# Tuning an antibody against a winged helix-turn-helix regulator

The target is a bacterial winged helix-turn-helix transcriptional regulator, possibly a single domain of it. The site spans helices and neighboring strands and loops, mixing charged side chains with exposed hydrophobic ones.

Target sequence: MKVKDNCWCNKQASEEILELESFLKIIADKNRLRIVCFLDKKGETCVCDIFKNLELSQNLTSHHLKKLRDAFLLDERKEGVFVFYSINRREFKKQEDLLRKIILNKK

Starting antibody Fv: VH: QVQLQESGAEVMKPGASVKISCKATGYTFTSNYIEWVKQRPGHGLEWIGEISPDNGKAYYNEKFKGKATFTADTSSNTAYMQLSSLTSEDSAVYYCARAYSLIDYWGQGTTLTVSS VL: DIELTQSPATLSVTPGDSVSLSCRASQSVDYNLHWYQQKSHESPRLLIKYAFLQSSGIPSRFSGSGSGTDFTLSINSVETEDFGMYFCQQGFSAPRTFGGGTKLEIK

Folding the sequences together gives this model.
């Protein structure tokens, strides 16, 4: 029950907590997690292959991809009529480092 | 000591292209985004987009796709924005700025005047 | 795009007055709302990050509050150096957007 004095976790709103909260809210969706996992394993993939492999409707897939893209979590590349997505690894690494800093007491 | 030094003012004719530079000092260039922002009187501030200098990947505001192109040179710690097919609507002050998670340092601005 | 509406457009005050500037988002941006000051013929300067965290070197008379869609920048006892433009900016969803600004001017 004891709370450490001067722990940065005791601050009502550290920049790190606010940043991580925003990321976790975006990721906290089964289908968005499935998309992220798929792209992490498969690499850059076109939208058509994403919804086919995950057995999601095109509309639902596009909805989730837009939320991820608008949150800067995906890189987008257009080639003709095709749109490709890949993980923004810099952004995910930043969020991983924040999580480790807050919970695992690592830098 | 973070500094972003932009290239000097430009006067251009319609239809031309211009390249604005942004030289970064005082921090690790490749660990931060470079943001580009347009400011016109009466139109406020408009985000043009950003580039990650470490891999050259850019995110453009849809409004500026086809107008703006970003590049970065890690050997000189300099980012560039090229504006193509200039019109009078492109007359503005253009800022580069640094961002890790949010925009925290701004260049001094580059005034572009496009006159017919 | 998330639209940010700032009010009032112009605020005329005497040095020593305390003022509040409003920024309203068209949809929730959580705490991802930042405030910038732009004095005449200068580039913007970051004042408040994540709705209420003061940037380094910013006088304590500047404070921020709010979350979601309604945000306030407060200036306690305005000084002559504070006159200029104030912009809010959201980084929650691409494209990043700015408010139209509030001009703080001498009465």
């Amino acid at each position: 029950m004891k709370v450490k004095d001067n722990c940065w976790c005791n601050k009502q709103a550290s920049e790190e907590i606010l940043e991580l909260e925003s990321f976790l809210k975006i990721i906290a969706d089964k289908n968005r997690l499935r998309i992220v996992c798929f792209l992490d394993k498969k690499g850059e993939t076109c939208v058509c292959d994403i919804f086919k492999n995950l057995e999601l409707s095109q509309n639902l897939t596009s909805h989730h991809l837009k939320k991820l893209r608008d949150a800067f979590l995906l890189d987008e590349r257009k080639e003709g009529v095709f749109v490709f997505y890949s993980i923004n690894r810099r952004e995910f690494k930043k969020q991983e480092d924040l999580l480790r800093k807050i919970i695992l007491n690592k830098k | 000591q973070v500094q972003l030094q932009e290239s000097g003012a430009e006067v251009m004719k319609p239809g031309a292209s211009v390249k604005i530079s942004c030289k970064a000092t005082g921090y690790t260039f490749t660990s931060n985004y470079i943001e580009w922002v347009k400011q016109r009187p009466g139109h406020g501030l408009e985000w043009i987009g950003e580039i990650s200098p470490d891999n050259g990947k850019a995110y453009y505001n849809e409004k500026f796709k086809g107008k703006a192109t970003f590049t970065a040179d890690t050997s000189s710690n300099t980012a560039y924005m090229q504006l193509s097919s200039l019109t009078s609507e492109d007359s503005a002050v253009y800022y580069c700025a640094r961002a890790y998670s949010l925009i925290d340092y701004w260049g001094q601005g580059t005034t572009l005047t496009v006159s017919s | 795009d998330i639209e940010l509406t700032q009010s009032p457009a112009t605020l005329s005050v005497t040095p020593g007055d305390s003022v509040s500037l409003s920024c309203r988002a068209s949809q929730s941006v959580d705490y991802n709302l930042h405030w910038y000051q732009q004095k005449s013929h200068e580039s913007p300067r970051l004042l408040i990050k994540y709705a209420f965290l003061q940037s380094s070197g910013i006088p304590s008379r500047f404070s921020g509050s709010g979350s979601g869609t309604d945000f306030t920048l407060s200036i306690n006892s305005v000084e002559t150096e504070d006159f200029g433009m104030y912009f809010c900016q959201q980084g929650f969803s691409a494209p990043r957007t700015f408010g139209g600004g509030t001009k703080l001017e001498i009465k």

HC and LC mark the antibody's heavy and light chains, each numbered sequentially. All structures and changes in binding are computational predictions, with no measurement to confirm them. Each trial makes a swap in the best design so far, initially the starting antibody.

## LC S93Y

LC Ser93 only grazes target Asp70 and Phe72. Does tyrosine improve the fit?

No, predicted binding worsens greatly, and serine stays. The variant has no reliable placement on the target, perhaps because the ring crowds this loop.

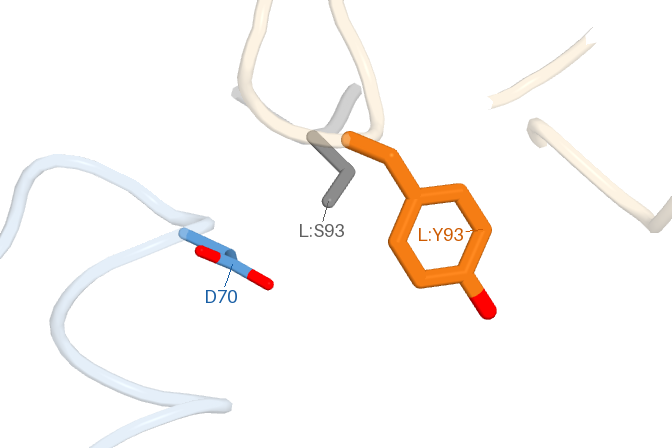
LC S93Y laid onto the earlier design's pose near target Asp70, with the old side chain gray, the new one orange and the target blue. These views use one predicted model apiece and draw its polar contacts as dashes; the text counts only contacts that most of the models share.

## HC Y100K

HC Tyr100 rests against target Lys94 and hydrogen-bonds to it through the backbone. Does lysine help or hurt?

It hurts predicted binding and is dropped. Its contacts are uncertain, but it probably trades useful ring packing for repulsion between positive charges.

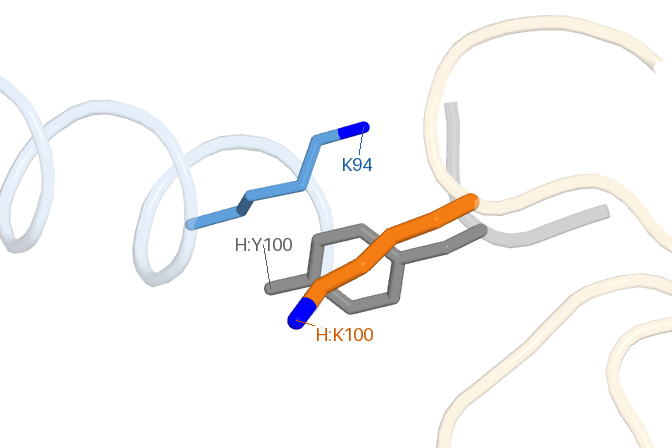
HC Y100K with target Lys94.

## LC A94W

LC Ala94 touches target Asp70 and Phe72, with a backbone-to-backbone hydrogen bond to Asp70. Is tryptophan likely to improve, impair or maintain binding?

It is predicted to impair binding severely, so alanine stays. No dependable complex emerges, and the rigid double ring may be too bulky where the backbones meet.

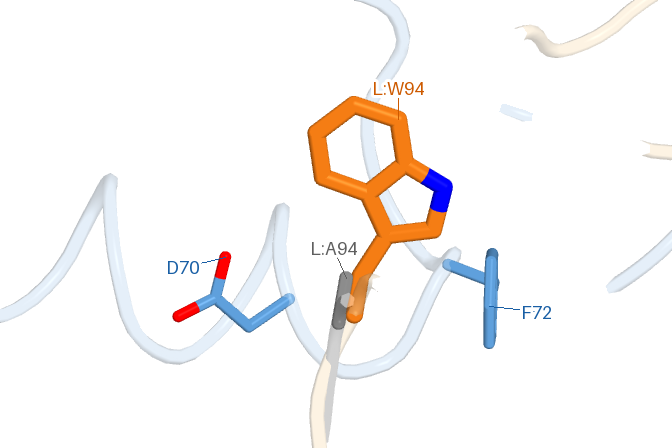
LC A94W with target Asp70 and Phe72.

## LC F52R

LC Phe52 lies against target Ala13 and Leu18. What would you expect from arginine?

Expect much weaker binding, and the swap is discarded. The modelled placement is unreliable, but a charged group plausibly suits this hydrophobic patch poorly.

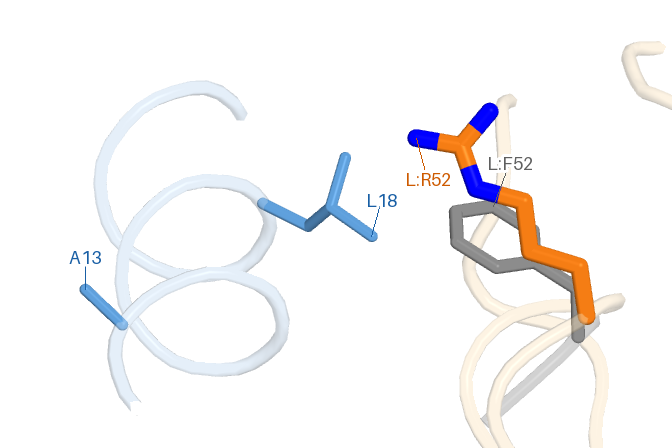
LC F52R with target Ala13 and Leu18.

## HC T30E

The backbone of HC Thr30 hydrogen-bonds to target Arg90. Does glutamate improve complementarity?

No, predicted binding is about unchanged, and threonine stays. Glutamate merely brushes the arginine and forms no salt bridge. An opposite charge nearby does not guarantee a pairing.

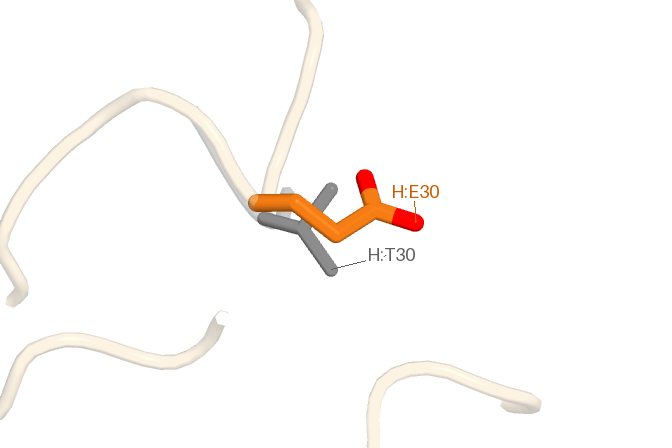
HC T30E, with no target residue close enough to draw.

## HC S31Y

HC Ser31 also hydrogen-bonds to target Arg90 through its backbone. Does tyrosine help or hurt?

It hurts badly in the prediction and is dropped. There is no trustworthy structure to inspect, though a large ring could disturb the loop's approach to the arginine.

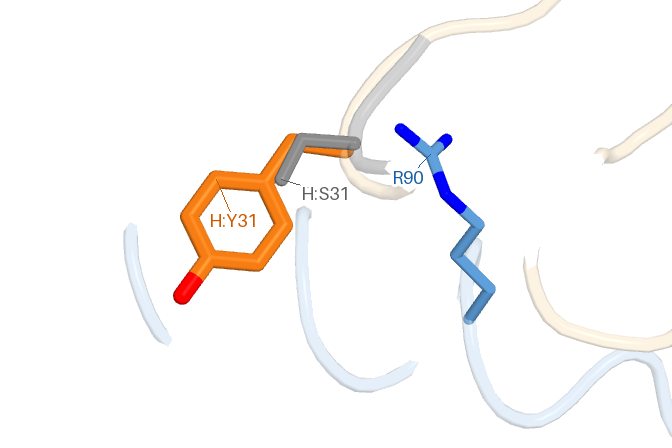
HC S31Y with target Arg90.

## HC L102P

HC Leu102, in CDR-H3, makes only glancing contact with target Glu15. Should proline improve, impair or maintain binding?

It sharply impairs predicted binding, so leucine stays. The variant cannot be placed with confidence. Losing so faint a contact hardly explains that, but proline restricts the backbone and may distort the loop.

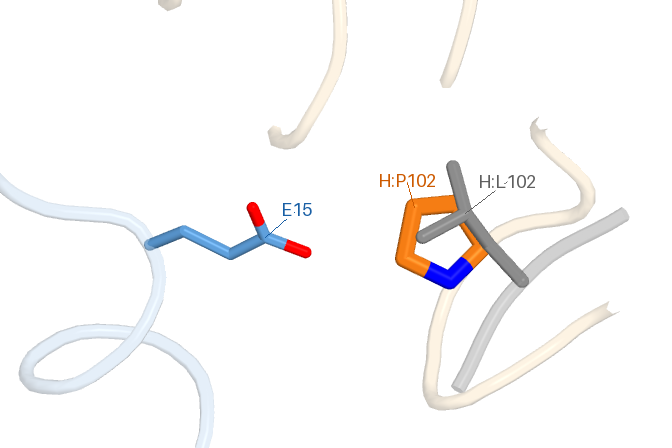
HC L102P with target Glu15.

## HC S101T

HC Ser101 hydrogen-bonds to target Lys94. What would you expect from threonine?

Expect roughly unchanged binding, so serine stays. Threonine instead hydrogen-bonds to target Glu15 and leans on Glu19. Elsewhere, target Lys78 gains a salt bridge with HC Glu62 and is no longer close to HC Lys65. The rearrangement seems to bring no net benefit.

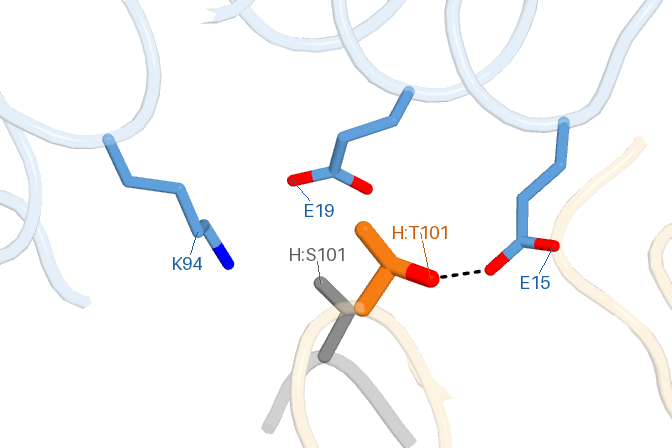
HC S101T with target Glu15, Glu19 and Lys94.

## HC S101L

Does replacing HC Ser101, the hydrogen-bond partner of target Lys94, with leucine improve the fit?

No, computed binding is much the same, and the swap is not kept. Leucine touches target Glu15, Glu16, Glu19, Lys94 and Leu98, while HC Tyr33 loses contact with target Arg90 and LC Phe52 with target Ala13. The gains and losses may cancel.

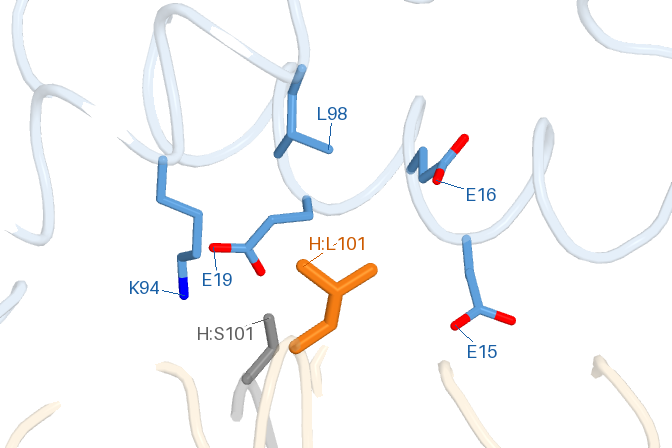
HC S101L with target Glu15, Glu16, Glu19, Lys94 and Leu98.

## HC Y59K

HC Tyr59, in CDR-H2, sits against target Arg69 and Phe72. Does lysine help or hurt?

It helps predicted binding greatly, and this variant becomes the best design so far. Lysine keeps the contact with target Phe72, hydrogen-bonds to the Leu74 backbone and forms a salt bridge with Asp75. Its hydrocarbon stem probably stands in for the ring while its charged tip reaches polar partners.

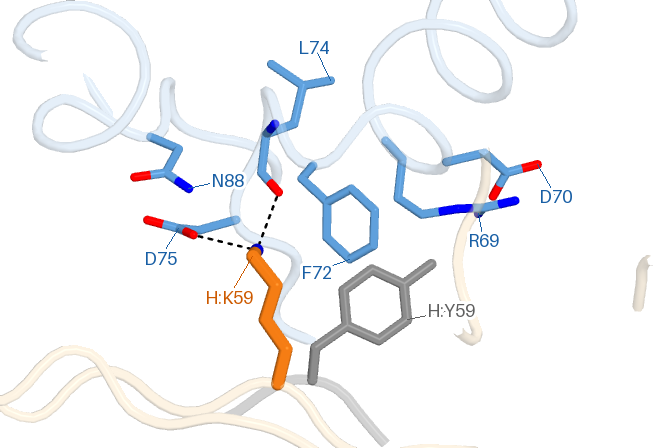
HC Y59K with target Arg69, Asp70, Phe72, Leu74, Asp75 and Asn88.

## LC R96D

LC Arg96 lies against target Phe72. With HC Y59K in place, is aspartate likely to improve, impair or maintain binding?

It is predicted to impair binding heavily and is discarded. No reliable arrangement is found. Arginine's long, flat-ended side chain suits an aromatic neighbor, and a short acid probably cannot substitute.

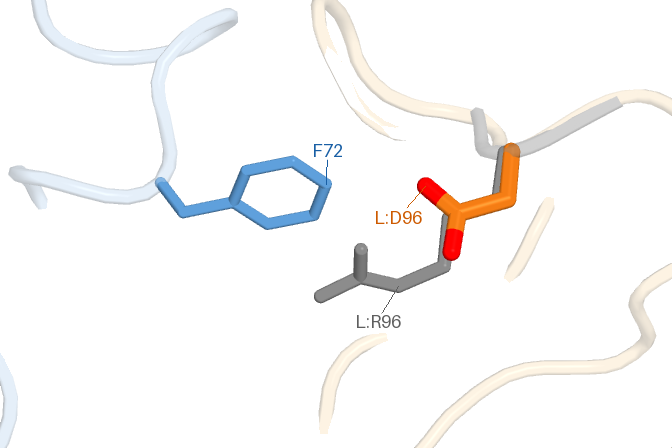
LC R96D laid onto the earlier design's pose, with target Phe72.

## LC F52Q

LC Phe52 contacts target Ala13 and Leu18. What would you expect from glutamine?

Expect weaker binding, so phenylalanine stays. Glutamine scarcely reaches target Leu18, and bonds regained from HC Thr30 and HC Asp54 to target Arg90 do not compensate. Together with the arginine result, this suggests that the patch prefers a hydrophobic partner.

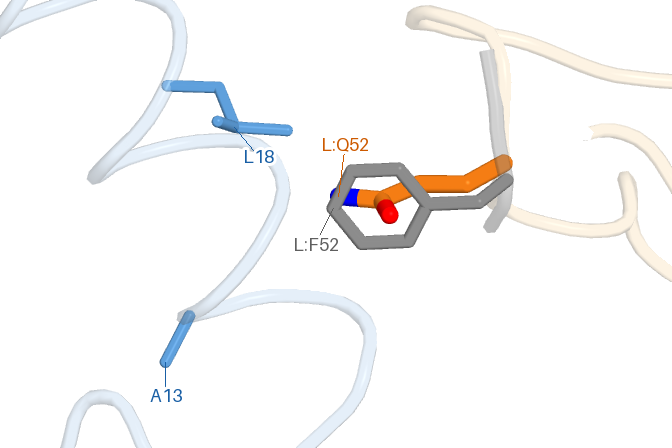
LC F52Q with target Ala13 and Leu18.

## LC A94M

LC Ala94 touches target Asp70 and Phe72 and shares a backbone hydrogen bond with Asp70. Does methionine improve complementarity?

Yes, predicted binding improves, and the swap joins HC Y59K in the best design so far. Methionine keeps those contacts and also reaches target Arg69, while the salt bridge from HC Asp54 to target Arg90 reappears. A flexible chain can probably fill space that rigid tryptophan cannot fit.

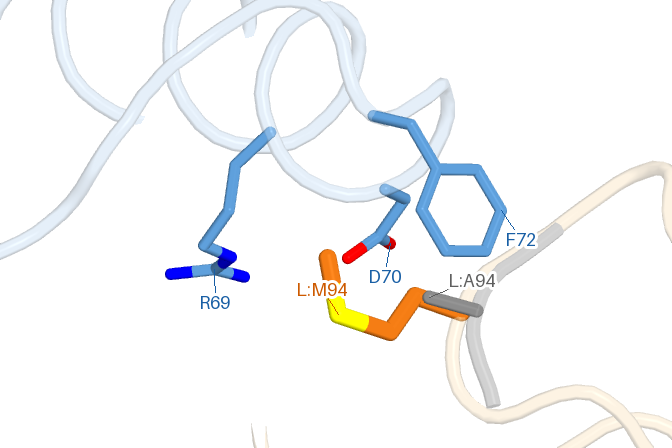
LC A94M with target Arg69, Asp70 and Phe72.

## LC Y50F

LC Tyr50 rests on target Glu15 and Leu18 and hydrogen-bonds to Glu19. Does phenylalanine help or hurt?

Neither, by the prediction, and tyrosine stays. The ring keeps its packing but loses the hydrogen bond, and HC Ser101 loses its bond to target Lys94. The hydroxyl appears to add little, perhaps because water serves the glutamate about as well.

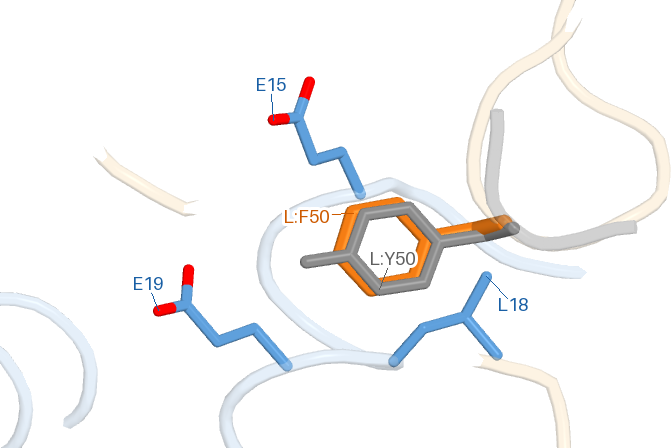
LC Y50F with target Glu15, Leu18 and Glu19.

## LC R96S

LC Arg96 presses against target Phe72. Should serine improve, impair or maintain binding?

It impairs modelled binding and is dropped. Serine makes no lasting contact with the target, and HC Asp54 loses its salt bridge to target Arg90. Both short replacements suggest that reach matters here, with negative charge a possible added cost.

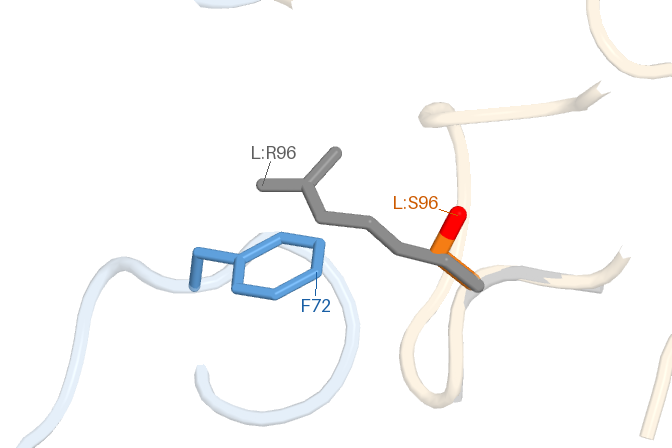
LC R96S with target Phe72.

## LC N32K

LC Asn32, in CDR-L1, has no consistent contact with the target. What would you expect from lysine?

Expect stronger binding, and the swap is carried forward with HC Y59K/LC A94M. Lysine forms a salt bridge with target Glu19, apparently spanning a gap that the shorter, neutral asparagine leaves open.

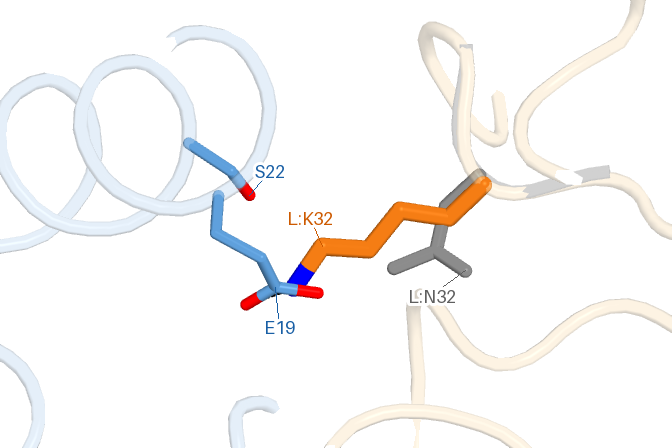
LC N32K with target Glu19 and Ser22.

## HC A58T

HC Ala58, in CDR-H2, makes no persistent contact with the target. Does threonine improve the fit?

No, predicted binding is about the same, and alanine stays. Threonine does not engage the target either, which likely explains the lack of effect.

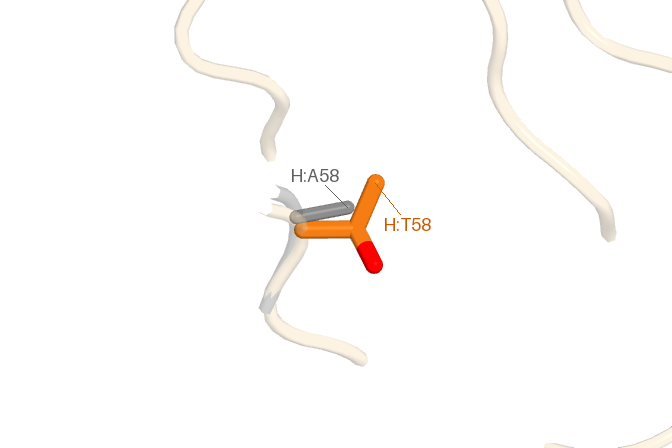
HC A58T, with no target residue near enough to show.

## HC Y59K/LC N32K/LC A94M

The best design overall carries these three swaps. It is predicted to bind far better than the starting antibody, and its interface is modelled with confidence.

Final sequence: VH: QVQLQESGAEVMKPGASVKISCKATGYTFTSNYIEWVKQRPGHGLEWIGEISPDNGKAKYNEKFKGKATFTADTSSNTAYMQLSSLTSEDSAVYYCARAYSLIDYWGQGTTLTVSS VL: DIELTQSPATLSVTPGDSVSLSCRASQSVDYKLHWYQQKSHESPRLLIKYAFLQSSGIPSRFSGSGSGTDFTLSINSVETEDFGMYFCQQGFSMPRTFGGGTKLEIK

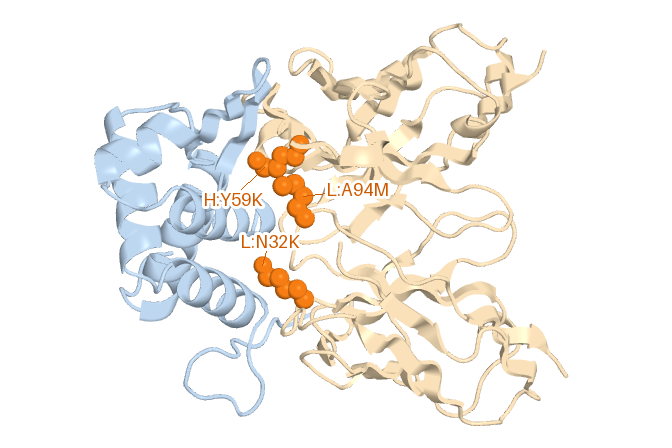
The whole final complex, with the target pale blue, the antibody pale orange and the side chains of HC Y59K/LC N32K/LC A94M as orange spheres.

## What does this target want from a binder?

Around target Phe72, the predictions favor long, flexible side chains: HC Lys59, LC Met94 and LC Arg96, alongside HC Trp47 and HC Glu50. They also favor positive charge where it can reach an acid, as HC Lys59 does with target Asp75 and LC Lys32 with target Glu19.

Rings are preferred to the polar replacements tried at LC Phe52, against target Leu18, and at HC Tyr100, against target Lys94. Target Arg90 is held by the backbones of HC Thr30 and HC Ser31, together with HC Tyr33 and HC Asp54. The swaps tried at HC positions 30, 58 and 101 and LC position 50 make little predicted difference.

The predictions argue against bulky rings at HC position 31 and LC positions 93 and 94, proline at HC position 102, short side chains at LC position 96, and lysine at HC position 100, beside the target's own lysine.